# Nanobody recognition of an Enterococcus MazG domain protein

The target is a MazG nucleotide pyrophosphohydrolase domain-containing protein from Enterococcus.

Target sequence: MYQKMSELPQLDTRAVQKAVYQNKVAHHFNVTDVDLEFLLLYGEVGEAVEAYHKKSREELAAELADVAIYLLGMAEILEIDLGAAVNKKMAYNRIRKDHEN

Starting nanobody, numbered sequentially rather than by an antibody scheme: QVQLVESGGGLVQAGGSLRLSCAASGSISDIKLRGWYRQAPGKERELVAAIFSRNGLTYYADSVKGRFTISRDNAKNTVYLQMNSLKPEDTAVYYCAAYLRRTQKLYWGQGTQVTVSS

Predicted complex (target, then binder):
């Protein structure tokens, strides 16, 4: 018995993307310099690695949440539906064939 | 609430080297990252290199990888940009920047001119 492709769980990030973006606007944070947002995301990944090695499970979860929030905020700035992109990628990864190169 | 002062710019022949310095004062403990940006005539300001205060993680733009090195001296609250194998395309005003945790904004120095002649 195999799982149908149409039964994969679906992620909807639209409301959270908007909330992250609206918070940035309300606090007059950066919403235009995308290169800076990527740099900050890169830094948060470094914090998550440190948390994995040296901190509690709860602190690691908080750092991973920060990574996700940066991604969600960037997606909204760039007008990308990240949830839809993840859903599409997961469906593709389920059925792809590696022998074709 | 942070002040940044660049130095070390100048005129150099292609293939040469320069070392830029950026001394910080004020709210030093609030700095999350420090970096160097540059702006050539008619172009937008672009990120060149950065270093994160807490873990020392570094970032370099592809155009400068292997030629430029960012480093820090925490005792002097100073970051450096060592620029080797300079090219005419590196000619720009170089700005020191700091990102503060509390305000979540970049703060800028006044800039220092780097001119690379062929």
């Amino acid at each position: 018995m195999y799982q149908k492709m149409s039964e994969l769980p679906q992620l909807d990030t639209r409301a959270v993307q908007k909330a992250v973006y609206q918070n940035k606007v309300a606090h007059h944070f950066n919403v235009t310099d995308v290169d800076l947002e990527f740099l900050l995301l890169y830094g948060e990944v470094g914090e998550a690695v440190e948390a994995y090695h040296k901190k509690s499970r709860e602190e690691l979860a908080a750092e991973l949440a920060d990574v996700a929030i940066y991604l969600l905020g960037m997606a909204e700035i760039l007008e990308i539906d990240l949830g839809a992109a993840v859903n599409k990628k997961m469906a593709y990864n389920r059925i792809r064939k590696d022998h074709e190169n | 609430q942070v002040q940044l002062v660049e130095s070390g710019g100048g005129l150099v022949q292609a293939g040469g080297s320069l070392r830029l310095s950026c001394a910080a004062s004020g709210s030093i403990s609030d700095i999350k990252l420090r970096g160097w940006y540059r702006q050539a005539p008619g172009k937008e300001r672009e990120l060149v290199a950065a270093i994160f205060s807490r873990n020392g993680l570094t970032y370099y733009a592809d155009s400068v990888k292997g030629r430029f090195t960012i480093s820090r001296d925490n005792a002097k609250n100073t970051v450096y940009l060592q620029m080797n194998s300079l090219k005419p395309e590196d000619t720009a005003v170089y700005y020191c920047a700091a990102y503060l945790r509390r305000t979540q904004k970049l703060y800028w120095g006044q800039g220092t001119q780097v001119t690379v002649s062929s």

All structures and binding changes described here are computational predictions, not measurements.

## Round 1

The nanobody substitutions Arg54→His + Leu57→His + Tyr99→Leu + Leu106→Tyr are expected to reduce affinity sharply relative to the starting design. No reliable complex emerges, so only the old contacts can be read. In CDR2, Arg54 forms salt bridges with target Glu47 and Glu50, and Leu57 rests against target Tyr42. In CDR3, Tyr99 and Leu106 cover target Leu40 and Leu36. Disturbing a charged contact and several hydrophobic ones together may be too much, and the starting design remains the current lead.

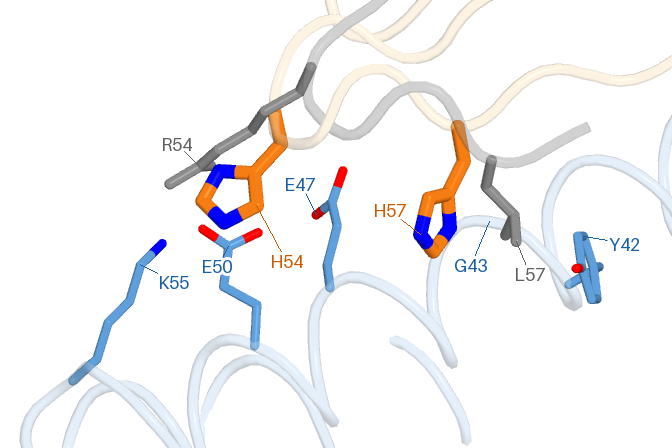
Arg54→His and Leu57→His near target Tyr42, Glu47, Glu50 and Lys55, with old side chains gray, new ones orange and target residues blue. Each close-up shows one of several predicted models, with close polar atoms joined by dashes; the text goes by what most predictions agree on, which may be fewer bonds.

## Round 2

With Asn55→Asp + Tyr99→Phe + Gln104→Arg + Lys105→His, the modelled interface improves. Two marginal positions become engaged. In CDR2, Asn55 only grazes the target, whereas Asp55 hydrogen-bonds to target Tyr42. In CDR3, Lys105 merely brushes target His28, whereas His105 lies against target Phe29 and hydrogen-bonds to the backbone of target His27. Phe99 and Arg104 keep their predecessors' contacts with target Leu40 and Phe29.

Elsewhere, binder Tyr59 gains a hydrogen bond to target Asp35, while binder Arg54 loses its salt bridge to target Glu47. The added hydrogen bonds may explain the gain, though no single substitution can be credited. All four are carried forward.

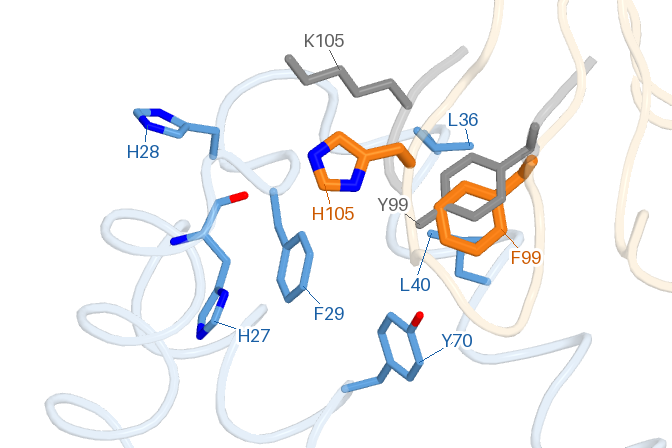
Lys105→His and Tyr99→Phe with target His27, His28, Phe29, Leu36 and Leu40.

## Round 3

Leu33→Ser + Tyr59→Leu + Phe99→Tyr + Arg101→Lys scores far below the current lead, and the model cannot place it with confidence. In the lead, Leu33 of CDR1 and Tyr59 of CDR2 both cover target Leu39, and Arg101 of CDR3 pairs with target Glu47. Serine offers little hydrophobic surface, and leucine cannot make tyrosine's hydrogen bond. These look more disruptive than the conservative changes at 99 and 101, but the effects cannot be separated.

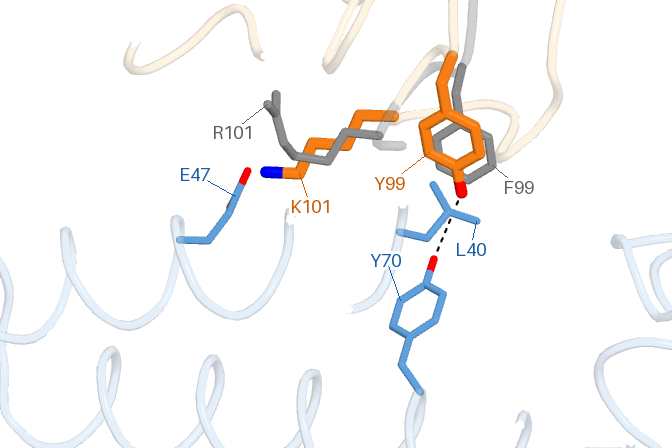
Phe99→Tyr and Arg101→Lys with target Leu40, Glu47 and Tyr70.

## Round 4

The predicted effect of Leu57→Arg + Arg104→Gln is negative. Arg57 still touches target Tyr42 and adds a hydrogen bond to its backbone, and Gln104 stays on target Phe29. However, binder Asp55 loses its own bond to Tyr42, and binder Lys32 and Arg54 leave target Gly43 and Gly46. Glycines let a partner approach a helix closely, so these losses suggest a looser fit that the new bond does not repay.

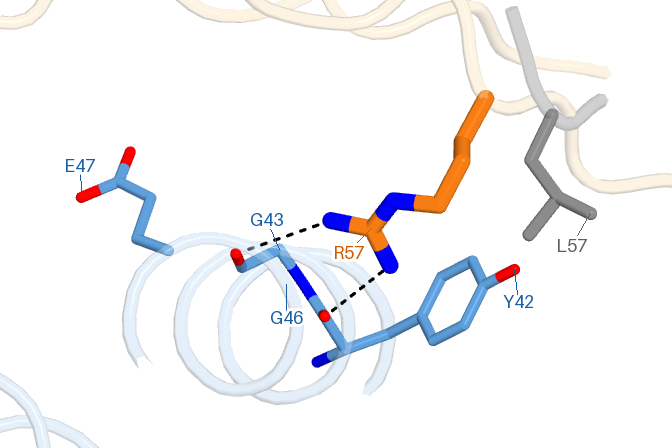
Leu57→Arg with target Tyr42, Gly43, Gly46 and Glu47.

## Round 5

Ile28→Val + Leu33→Phe + Phe99→Tyr + Arg104→Gln is expected to hurt. Binder position 28 makes no lasting contact either way, and Gln104 remains on target Phe29. Phe33 spreads from target Leu39 onto Leu36 and Leu40, and Tyr99 also reaches Leu36. Yet binder Phe52 leaves target Tyr42, the same glycine contacts disappear, and binder Arg54 approaches the like-charged target Lys55. Broader coverage of the leucines apparently comes at the expense of the fit farther along the helix.

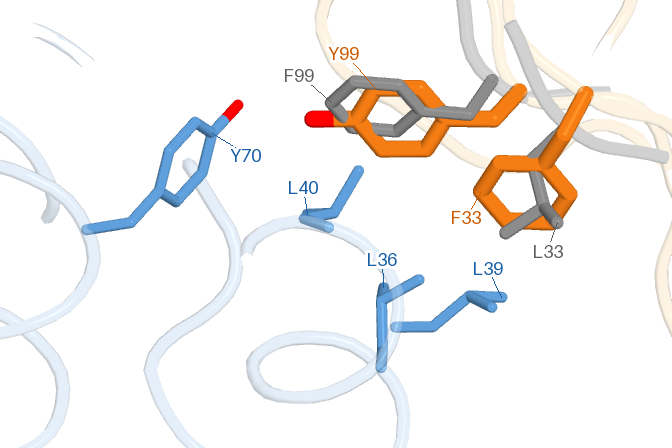
Leu33→Phe and Phe99→Tyr with target Leu36, Leu39, Leu40 and Tyr70.

## Round 6

Lys32→Leu + His105→Val leaves predicted affinity essentially unchanged. In CDR1, Leu32 gives up the salt bridge to target Glu44 but adds hydrophobic contact with target Leu40. Val105 stays on target Phe29 without histidine's hydrogen bond to the target backbone. Meanwhile, binder Arg101 gains a salt bridge to target Asp66, and binder Leu33 slips off target Leu39. Gains and losses seem to cancel, and the current lead is retained.

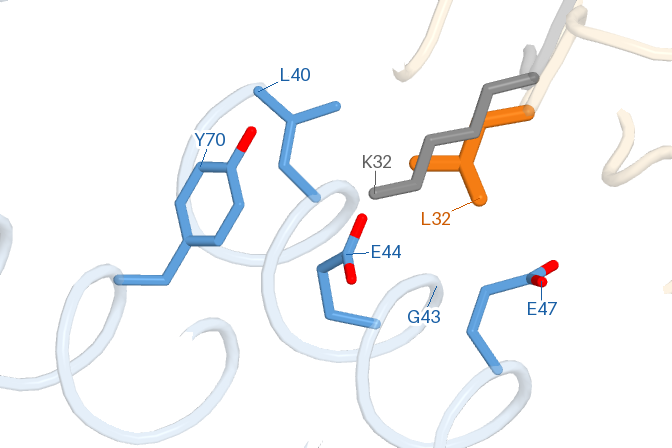
Lys32→Leu with target Leu40, Gly43, Glu44, Glu47 and Tyr70.

## Round 7

The modelled interface deteriorates severely with Leu33→Met + Asp55→Tyr + Phe99→Leu + Arg101→Ser. No dependable binding mode is found. The substitutions remove the carboxylate that bonds to target Tyr42, the ring on target Leu40 and the charge facing target Glu47, and they reshape the contact with target Leu39. Any of these could contribute.

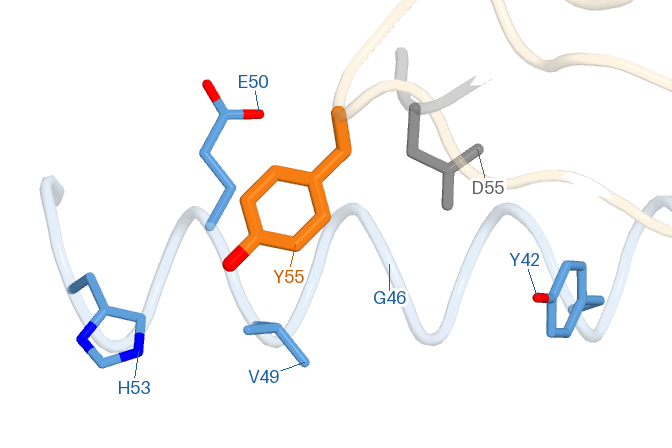
Asp55→Tyr with target Tyr42, Gly46, Val49, Glu50 and His53.

## Round 8

On its own, Ile28→Val scores about level with the current lead and is not kept. Neither side chain at this CDR1 position engages the target steadily, so removing a methyl group plausibly matters little. The hydrogen bond from binder Tyr59 to target Asp35 disappears without evident cost, suggesting that it is dispensable.

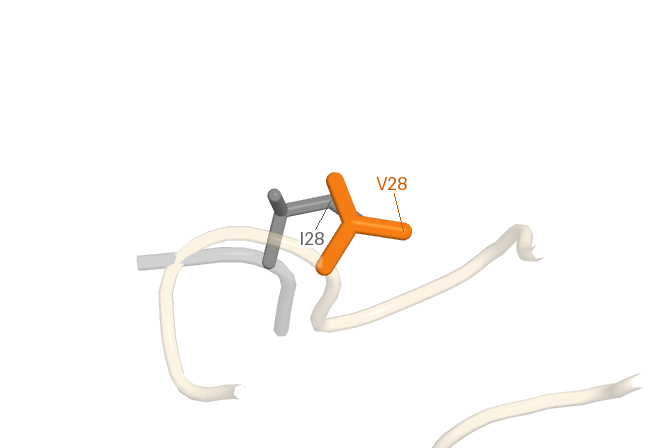
Ile28→Val, with no target residue close enough to be drawn.

## Round 9

The single substitution Leu33→Phe is expected to reduce affinity greatly. The ring keeps target Leu39 and adds Leu36, but binder Lys32 leaves target Gly43, and binder Asp55 and Tyr59 both lose their hydrogen bonds. Phenylalanine is probably too bulky here, displacing its neighbors even as it gains contact itself. The smaller loss in round 5, which includes the same substitution, shows that the penalty depends on context.

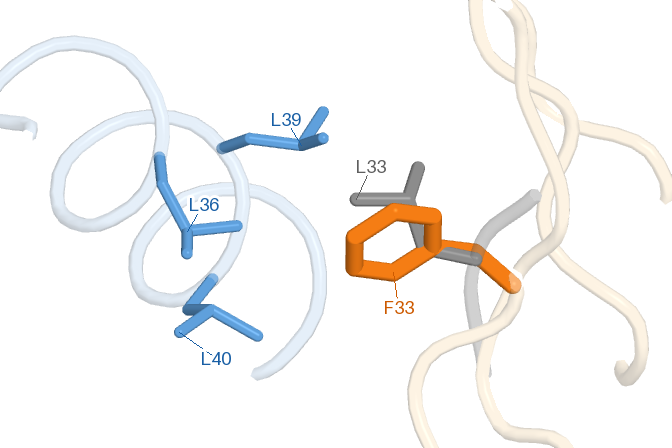
Leu33→Phe with target Leu36, Leu39 and Leu40.

## Round 10

For Ala50→Leu + Arg54→Ser + Tyr59→Phe + His105→Asn, the predicted effect is negative. Leu50 in CDR2 presses on target Leu39, which alanine hardly reaches, but binder Leu33 loses that same partner. Ser54 falls out of steady contact, and Phe59 keeps its packing but lacks the hydroxyl that bonds to target Asp35. Asn105 hydrogen-bonds to the backbone of target His28 and no longer covers target Phe29. One hydrophobic contact is thus exchanged for another while several others are lost, which may explain the decline.

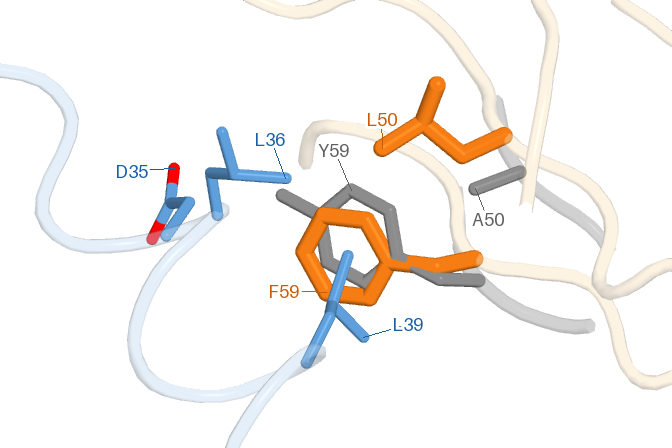
Tyr59→Phe and Ala50→Leu with target Asp35, Leu36 and Leu39.

## Round 11

Leu33→Ala + Asp55→Asn scores below the current lead. Ala33 is too short to hold target Leu39, and Asn55 only skims target Gly46, with no bond to target Tyr42. Binder Leu47 and Ala50 move onto Leu39, while the contacts with target Gly43 and Gly46 made by binder Lys32 and Arg54 are lost. The result fits a preference for a medium-sized hydrophobe at 33, a charged hydrogen-bond acceptor at 55, or both.

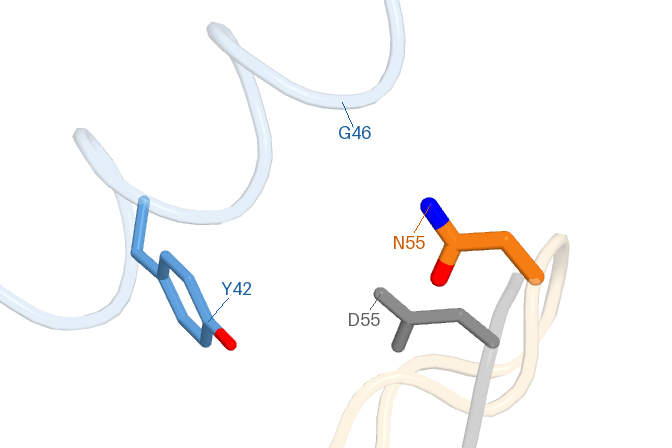
Asp55→Asn with target Tyr42 and Gly46.

## Round 12

Arg101→Glu + Arg104→Gln is expected to hurt. Glu101 loses the salt bridge to target Glu47 and finds no stable partner, as might be expected of an acid facing an acidic surface. Gln104 stays on target Phe29 and gains a hydrogen bond to target Tyr70, but binder Asp55 and Tyr59 lose theirs. Charge reversal is a plausible cause, although Arg104→Gln also appears in the declines of rounds 4 and 5 and may share the blame.

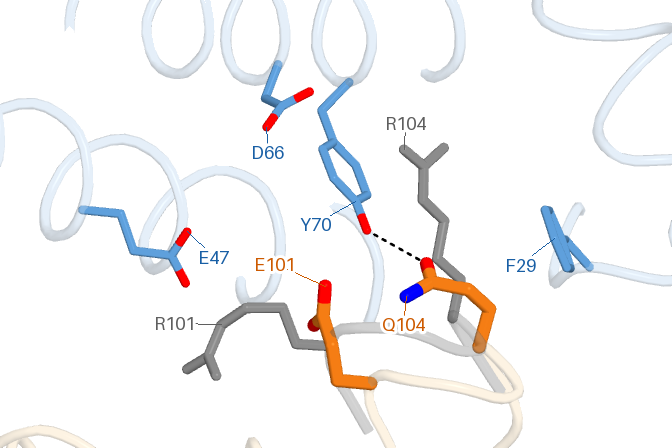
Arg104→Gln and Arg101→Glu with target Phe29, Glu47, Asp66 and Tyr70.

## Round 13

With Leu33→Phe + Arg104→Trp, the modelled interface deteriorates drastically. The model settles on no convincing complex. Large rings replace the side chains that touch target Leu39 and Phe29. Because Leu33→Phe is already very costly alone, this round says little about tryptophan at 104.

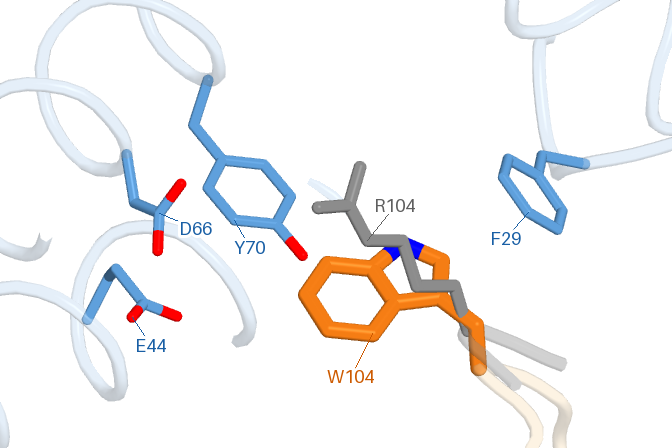
Arg104→Trp with target Phe29, Glu44, Asp66 and Tyr70.

## Round 14

Leu57→Ala is expected to enhance affinity. Alanine's methyl group still meets target Tyr42, so the rest of the leucine seems unnecessary. The only contact change is the loss of binder Tyr59's hydrogen bond to target Asp35, which does not explain the gain. A small residue may let CDR2 settle more comfortably against Tyr42, consistent with the lower-scoring designs that carry histidine or arginine here. This variant becomes the current lead.

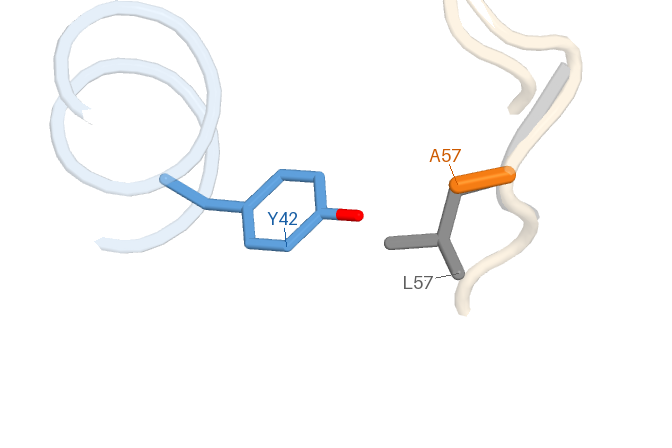
Leu57→Ala with target Tyr42.

## Round 15

The predicted effect of Phe52→Met + Arg102→Ser is positive. Met52 in CDR2 keeps target Leu39 and Tyr42 while giving up Gly43. Binder Leu33 now reaches target Leu36, and binder Tyr59 again hydrogen-bonds to target Asp35. A slimmer, flexible methionine may let these neighbors seat better. Position 102 in CDR3 makes no steady contact before or after, but an indirect contribution cannot be excluded. Both substitutions are carried forward.

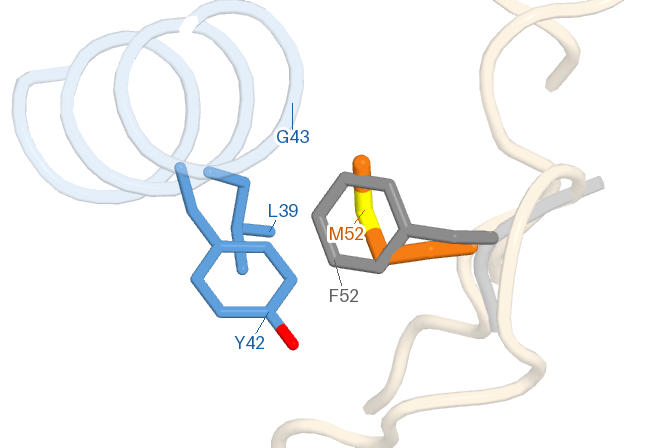
Phe52→Met with target Leu39, Tyr42 and Gly43.

## Round 16

Phe99→Ile scores far below the current lead. Isoleucine keeps target Leu40 and adds Leu36, but binder Leu33 loses Leu36 and binder His105 comes off target Phe29. A flat ring may support the arrangement of CDR3 in a way that a branched aliphatic side chain cannot. Tyrosine also gives well-defined complexes here, whereas both designs with leucine lack one, albeit alongside other changes.

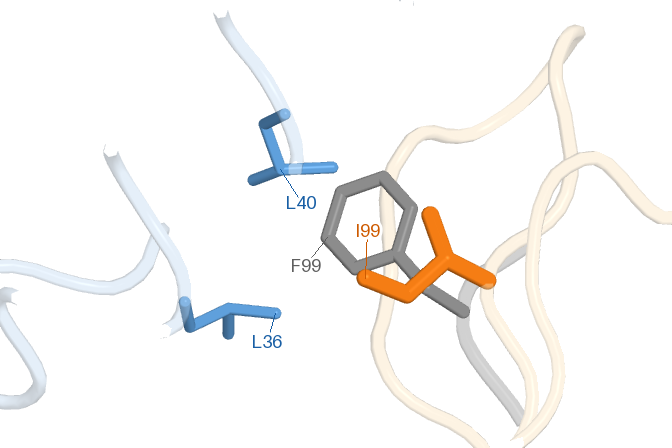
Phe99→Ile with target Leu36 and Leu40.

## The resulting design

The best design overall is that of round 15. It scores far above the starting nanobody, has a confidently predicted interface, and carries Phe52→Met + Asn55→Asp + Leu57→Ala + Tyr99→Phe + Arg102→Ser + Gln104→Arg + Lys105→His.

Final sequence: QVQLVESGGGLVQAGGSLRLSCAASGSISDIKLRGWYRQAPGKERELVAAIMSRDGATYYADSVKGRFTISRDNAKNTVYLQMNSLKPEDTAVYYCAAFLRSTRHLYWGQGTQVTVSS

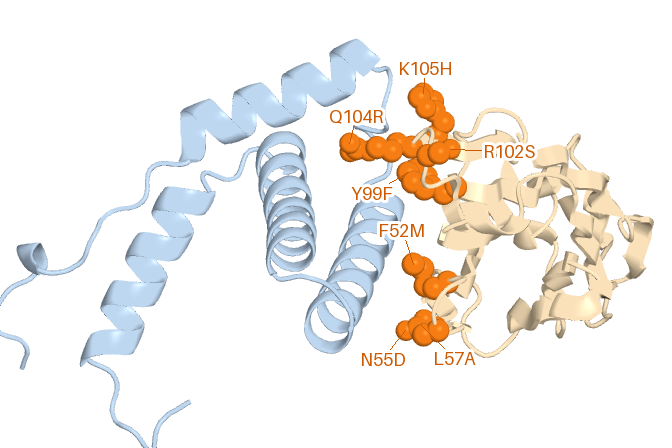
The final complex, with the target pale blue, the binder pale orange and side chains that differ from the start as orange spheres.

## What the target wants

The predictions favor well-fitted hydrophobic cover for the target's helical Leu36, Leu39 and Leu40, supplied by binder Leu33, Met52, Tyr59, Phe99 and Leu106. The clearest preferences are leucine over phenylalanine at 33 and an aromatic ring over isoleucine at 99. Around target Tyr42, they favor a small residue at binder position 57 and, less certainly, a hydrogen-bonding aspartate at 55.

In the final model, binder Lys32, Arg101 and Arg54 pair with target Glu44, Glu47 and Glu50, respectively, so basic side chains suit this acidic stretch, though Lys32 appears replaceable. Binder Arg104 and His105 cover target Phe29 in the neighboring loop, with His105 also bonding to the target backbone at His28.

The predictions argue against large rings or very small residues at binder position 33, aliphatic replacements at 99, long side chains at 57 and an acid at 101, although several of these are seen only in combination. They favor a close fit along the whole helix over an extra local contact that displaces others.